Student: How does a nanobody grip a site that mixes charged lysines and polar histidines with greasy side chains? Our target is a DUF4920 domain-containing protein from Ahniella.

Target: MKLLGMLAVLVLSTAGANHFGTEDPANLEAKSLASAVSSFKADDQDVQAYSGRVGKVCQAKGCWMQLIDGDVMARVKTGHKFFLPKDLTGNAVVYGKLVKIELSAEQAEHFAKESNDGAVAGAEYQILAQSVTMQ

Starting nanobody: QVQLVESGGGLVQAGGSLRLSCAASGFTSGIWYMAWYRQAPGKEREWVAAISVKDGSTKYADSVKGRFTISRDNAKNTVYLQMNSLKPEDTAVYYCYVEGPLDYWGQGTQVTVSA

Co-folded model of the target and the binder:
């Protein structure tokens, strides 16, 4: 009896590294990020799940990451509600609100410098995330 | 232009207190969170505390819970870090951070805690 309880505890402790943030609602179905961006509506305030590949992760604290789907990128922001490992990689589902941020030329230059990306013209998609789940 | 100006750093003995301030100006987009980070020599920058602009909720790193208090003056767009019971391990450059659609860092203020 004691040995089985110890084994169960050890197995559960390793599984917790796959999910960051708050618990997701039941029956969550993800859209691909590319599909969500192609059908984006600026007045849509829904919190939904988006799938893609992890790109760059913030090296200061993991307070943001890129979610990538083909040629489409969205910046996932954690809002300091949780943090991501700086070496996070692989496929992920992000539960959050997808928004489009319009940037002035000065603001676009600011983002490009901070993310070490090339220049980002005009606009950026962001996800205001409640959780990130690794697939 | 966006500016973040930290002040209140300095030299203090262990067990002492300091209050940091960060005045935020020039924001044309919204501010969602204000936070403090710190970086000790030879270490990576680490998060210390955050406050939500929307509802005033706060969150702290475990290493500072019960000793540090983050607060905010909405009228002046200023965030504060009250640091009590300071330890030599708290010695670092402290950075103000503002998050909204755009993210900004301050230039930092030095805090040195002598034994």
């Amino acid at each position: 009896m004691k040995l089985l309880g110890m084994l169960a505890v050890l197995v559960l402790s390793t599984a917790g590294a796959n999910h960051f943030g708050t618990e997701d609602p039941a029956n969550l179905e993800a859209k691909s990020l590319a599909s969500a961006v192609s059908s984006f509506k600026a007045d849509d305030q829904d919190v939904q799940a988006y799938s893609g590949r992890v790109g760059k992760v913030c090296q200061a604290k993991g307070c943001w990451m890129q979610l990538i789907d083909g040629d489409v990128m969205a910046r996932v922001k954690t809002g300091h509600k949780f943090f991501l490992p700086k070496d996070l990689t692989g496929n992920a589902v992000v539960y959050g609100k997808l928004v489009k941020i319009e940037l002035s030329a000065e603001q676009a230059e600011h983002f490009a410098k901070e993310s070490n990306d090339g220049a980002v013209a005009g606009a950026e998609y962001q996800i205001l995330a409640q959780s990130v789940t690794m697939q | 232009q966006v500016q973040l100006v930290e002040s209140g750093g300095g030299l203090v003995q262990a067990g002492g207190s300091l209050r940091l301030s960060c005045a935020a100006s020039g924001f044309t987009s919204g501010i969602w969170y204000m936070a403090w980070y710190r970086q000790a020599p030879g270490k990576e920058r680490e998060w210390v505390a955050a406050i939500s602009v929307k509802d005033g909720s706060t969150k702290y790193a475990d290493s500072v819970k019960g000793r540090f208090t983050i607060s905010r003056d909405n009228a002046k767009n200023t965030v504060y870090l009250q640091m009590n019971s300071l330890k030599p391990e708290d010695t670092a450059v402290y950075y103000c951070y503002v998050e909204g659609p755009l993210d900004y860092w301050g230039q930092g203020t030095q805090v040195t805690v002598s034994a």

Tutor: It has to cover the greasy parts while giving buried polar groups partners to replace water. Every structure and binding effect we discuss is computed, not measured. Numbering is sequential along each chain, and all mutations are in the nanobody.

Student: True or false: Y97L, in CDR3, is predicted to bind less tightly than the start.

Tutor: False; predicted binding is roughly equal. Tyrosine rests against target H80, while leucine hardly reaches it, so that contact seems dispensable. We keep the starting sequence as the working design.

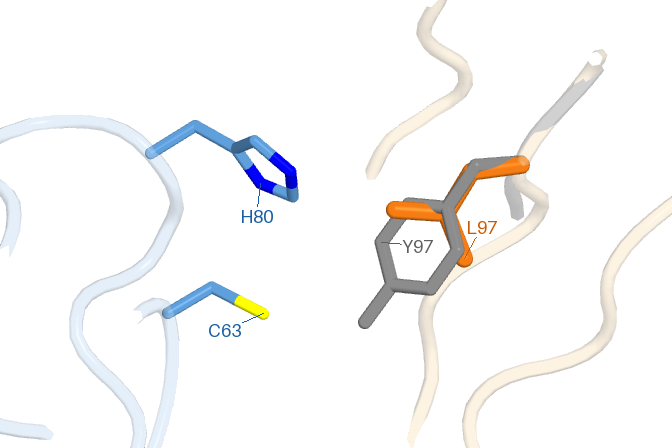
Y97L near target C63 and H80, with the old side chain gray, the new one orange and target residues blue. These views use one predicted model apiece and draw its polar contacts as dashes; the description keeps to bonds found in a majority of the models.

Student: Evaluate Y33S in CDR1: better binder, worse, or equivalent?

Tutor: Better, by prediction. Tyrosine lies against target G79; serine instead hydrogen-bonds to target H80. Nanobody D55 also gains a salt bridge to target K81, though some other contacts lapse. A small hydroxyl side chain may let this loop settle closer. Y33S joins the working design.

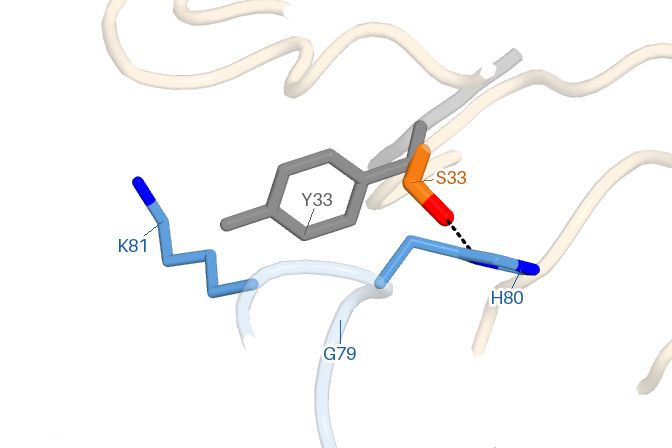
Y33S near target G79, H80 and K81.

Student: Does Y104H, in CDR3, leave binding intact?

Tutor: Yes, essentially untouched in the prediction. Tyrosine leans on target H110, and histidine finds no lasting partner, suggesting that this contact contributes little. Tyrosine stays.

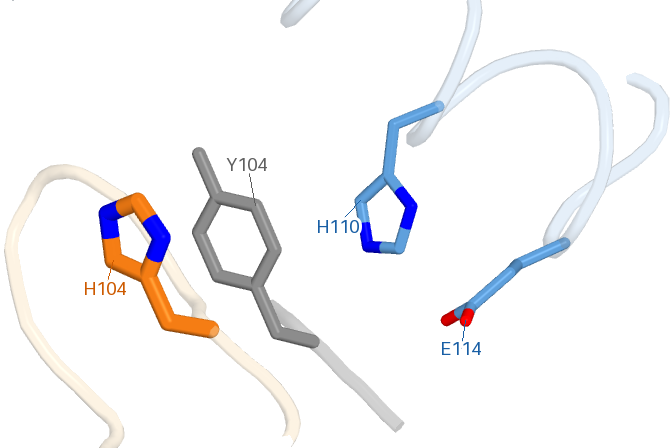
Y104H near target H110 and E114.

Student: True or false: E99Q, in CDR3, should weaken binding.

Tutor: False; it is predicted to bind more tightly. Glutamate already touches target K77 and hydrogen-bonds to the backbone of target G79. Glutamine keeps both and adds a bond to the backbone of target C63. Its amide can donate as well as accept hydrogen bonds, which probably suits these backbone groups better. We carry E99Q forward.

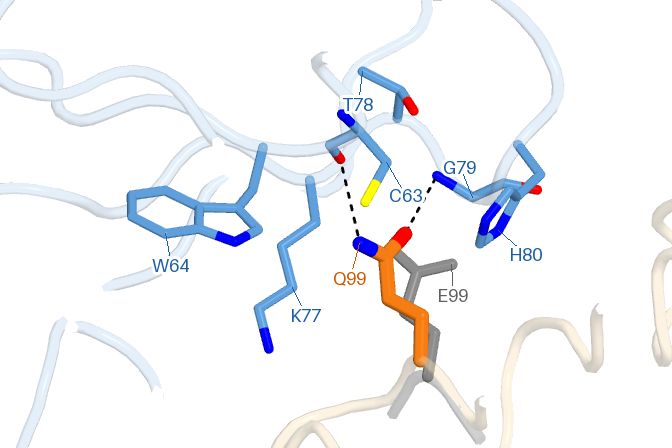
E99Q near target C63, K77 and G79.

Student: How do you rate S33Y+P101V, spanning CDR1 and CDR3?

Tutor: A far worse binder, as modelled, with no reliable placement on the target. At stake are serine's bond to target H80, proline's fit against target I101, and its backbone bonds to target K77 and Q126. Restoring tyrosine undoes an earlier gain, but this step cannot apportion the blame. We keep neither.

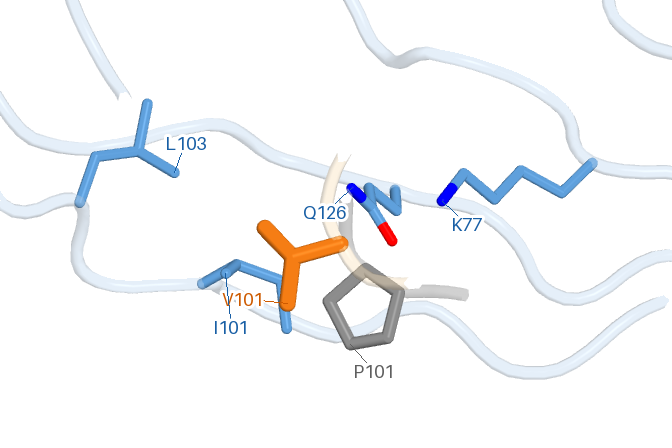
P101V near target K77, I101 and Q126.

Student: Does binding survive Q99H?

Tutor: No, predicted binding is severely impaired, and the complex becomes uncertain. A rigid ring presumably cannot reach the backbone of target C63 and G79 as flexible glutamine does. Q99 remains.

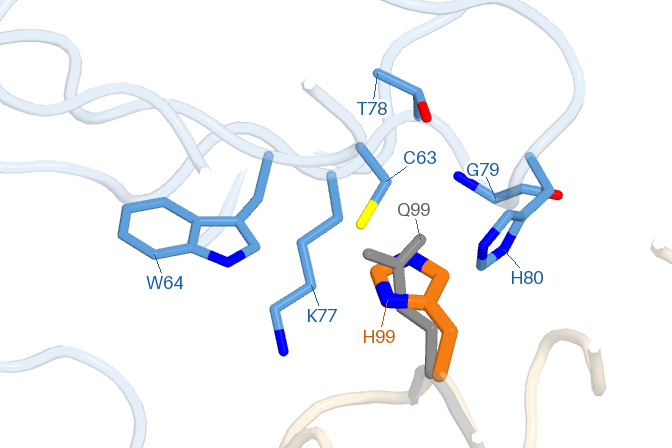
Q99H laid onto the earlier design's pose, near target C63, K77 and G79.

Student: True or false: W32N, in CDR1, is expected to bind less tightly than the working design.

Tutor: True, far less tightly. Tryptophan covers target K77 and L128; asparagine leaves them and hydrogen-bonds to target K81. That bond apparently cannot repay the lost nonpolar contact, so we retain tryptophan.

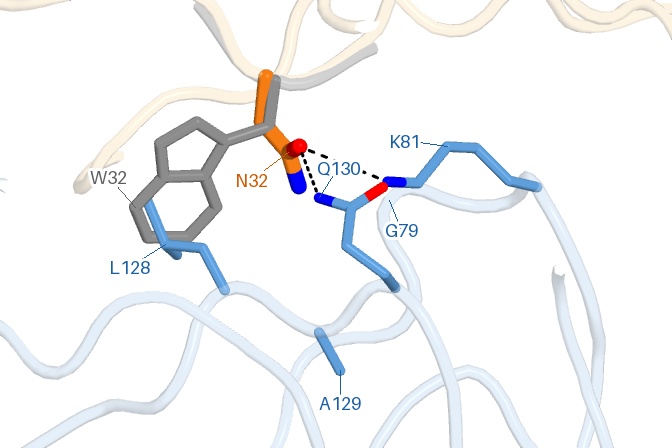
W32N near target K81 and L128, with the old binder laid onto the new pose.

Student: Is S52E, in CDR2, better, worse or equivalent?

Tutor: Worse, in the prediction. Serine only grazes target K81. Glutamate presses against it, but nanobody D55 loses its salt bridge to that lysine and nanobody S57 loses its hydrogen bond. The newcomer may displace better-placed partners. Serine stays.

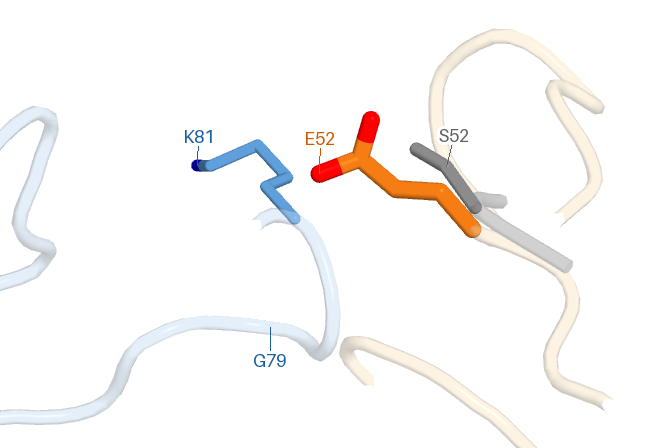
S52E near target G79 and K81.

Student: Does D103W, in CDR3, preserve binding?

Tutor: No, modelled binding falls sharply, with no trustworthy pose. Aspartate forms a salt bridge with target K77 and a backbone hydrogen bond to target H110. Tryptophan removes the charge and adds bulk; either could matter. We discard it.

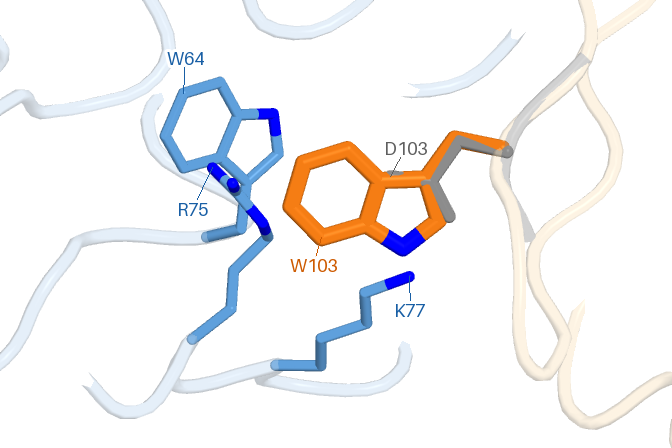
D103W laid onto the earlier design's pose, near target W64, R75 and K77.

Student: True or false: pairing it with a CDR1 mutation, as A35N+D103W, gives weaker predicted binding than the working design.

Tutor: True, much weaker, again without a dependable pose. Alanine nestles against target H80, but D103W alone does comparable damage, so we cannot judge A35N, beyond seeing no rescue. Both are dropped.

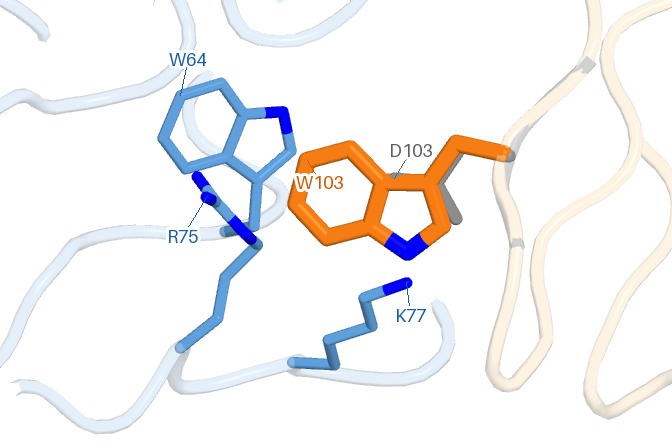
D103W from the paired mutation, laid onto the earlier design's pose near target W64, R75 and K77.

Student: Evaluate D103V: better, worse or equivalent?

Tutor: Far worse by prediction, with no settled complex. Valine is small but cannot form a salt bridge with target K77, so bulk alone seems an inadequate explanation. Aspartate stays.

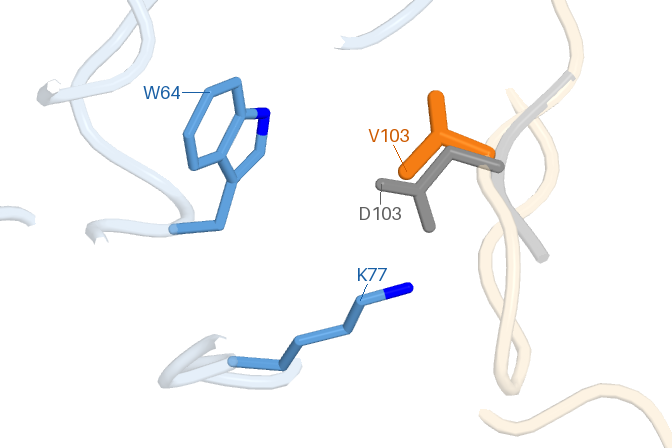
D103V laid onto the earlier design's pose, near target W64 and K77.

Student: Does L102Y, in CDR3, leave binding intact?

Tutor: No, it impairs predicted binding. Leucine fits against target L103, Q107 and F111. Tyrosine touches target I101 and L103 but loses the helix residues Q107 and F111, suggesting that a flat ring fits this spot poorly. We keep leucine.

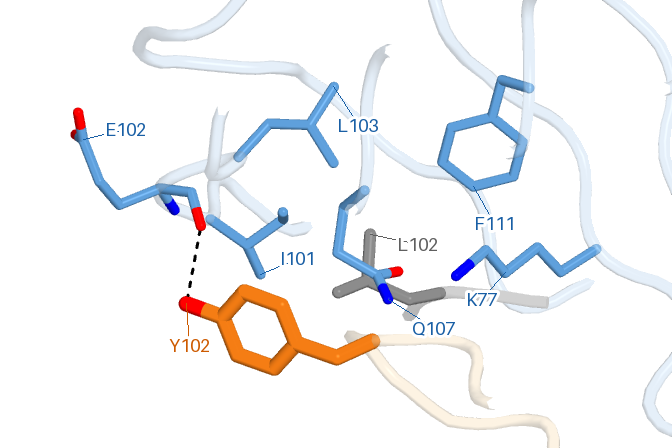
L102Y near target I101, L103, Q107 and F111.

Student: True or false: D103N is expected to loosen binding.

Tutor: True, greatly, and no convincing pose emerges. Asparagine nearly matches aspartate's shape but is neutral. Together with tryptophan and valine, it points to the charge facing target K77 as what matters. D103 remains.

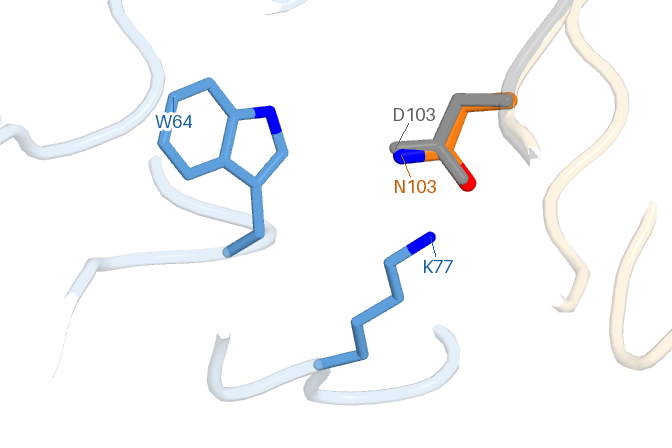
D103N laid onto the earlier design's pose, near target W64 and K77.

Student: Where does W32N+P101Y fall: better, worse or equivalent?

Tutor: Worse, as computed. Asparagine only brushes target K77, G79 and L128, where tryptophan gave real cover to K77 and L128. Tyrosine preserves proline's contact with target I101 and its backbone bonds to target K77 and Q126. The loss is milder than with W32N alone, though the contacts don't make clear why. Neither is adopted.

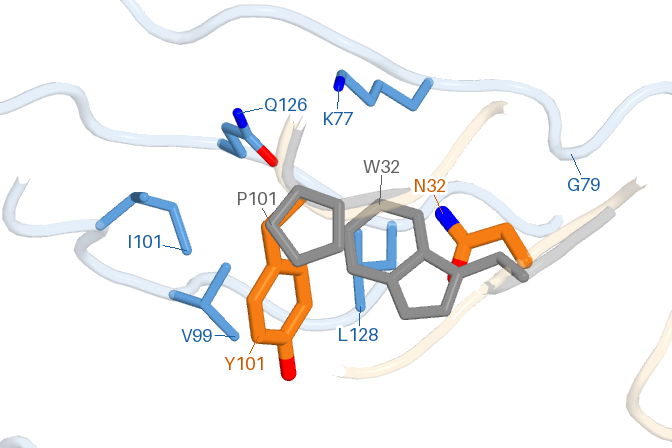
W32N+P101Y near target K77, I101, Q126 and L128.

Student: Does binding hold up with W32Y+L102I?

Tutor: Yes, and the prediction improves. Tyrosine covers target K77 and L128 as tryptophan did. Isoleucine keeps leucine's contacts with target L103, Q107 and F111 and adds H110, while nanobody S29 gains a hydrogen bond to target Q107. The fit may be snugger, but neither mutation can be credited alone. Both enter the working design.

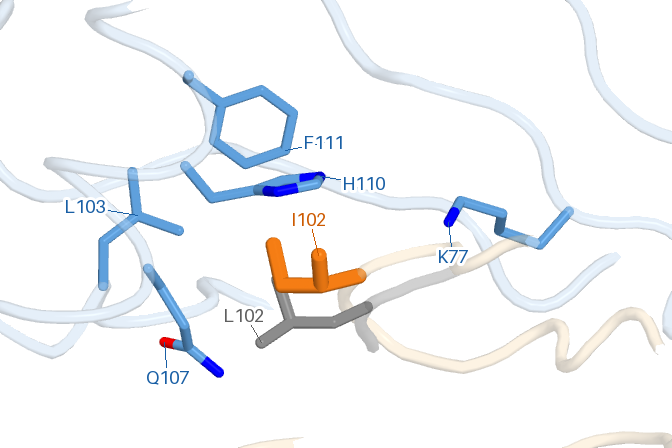
L102I near target L103, Q107, H110 and F111.

Student: Which design is best overall?

Tutor: The one carrying W32Y+Y33S+E99Q+L102I. It has a confidently modelled interface and is predicted to bind far better than the start.

Final nanobody: QVQLVESGGGLVQAGGSLRLSCAASGFTSGIYSMAWYRQAPGKEREWVAAISVKDGSTKYADSVKGRFTISRDNAKNTVYLQMNSLKPEDTAVYYCYVQGPIDYWGQGTQVTVSA

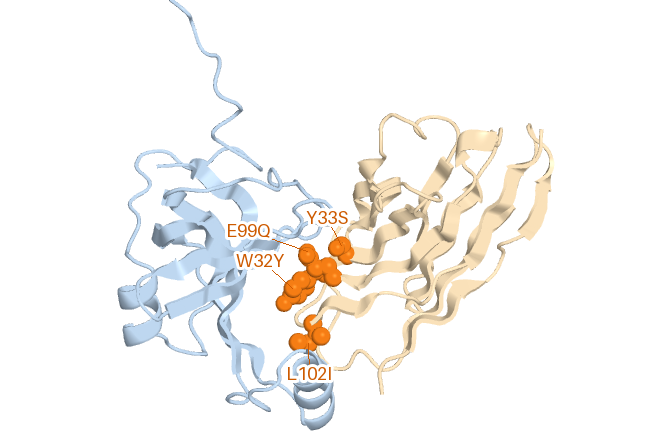
The whole final complex, with the target pale blue, the nanobody pale orange and side chains that differ from the start as orange spheres.

Student: So what does this target want from a binder?

Tutor: The predictions favor surrounding target K77 with nanobody partners: aspartate at 103 for its charge, an aromatic ring at 32 that also covers target L128, and backbone hydrogen bonds from 100 and 101. Along the target's loops, they favor glutamine at nanobody position 99 for the backbone of C63 and G79, and small serine at 33 for H80. Against the target helix bearing Q107 and F111, they favor a branched aliphatic side chain at 102.

Nanobody positions 97 and 104 look more forgiving. The predictions argue against removing the charge at 103, shrinking 32 to asparagine, putting histidine at 99 or tyrosine at 102, and adding glutamate at 52, where target K81 already has partners.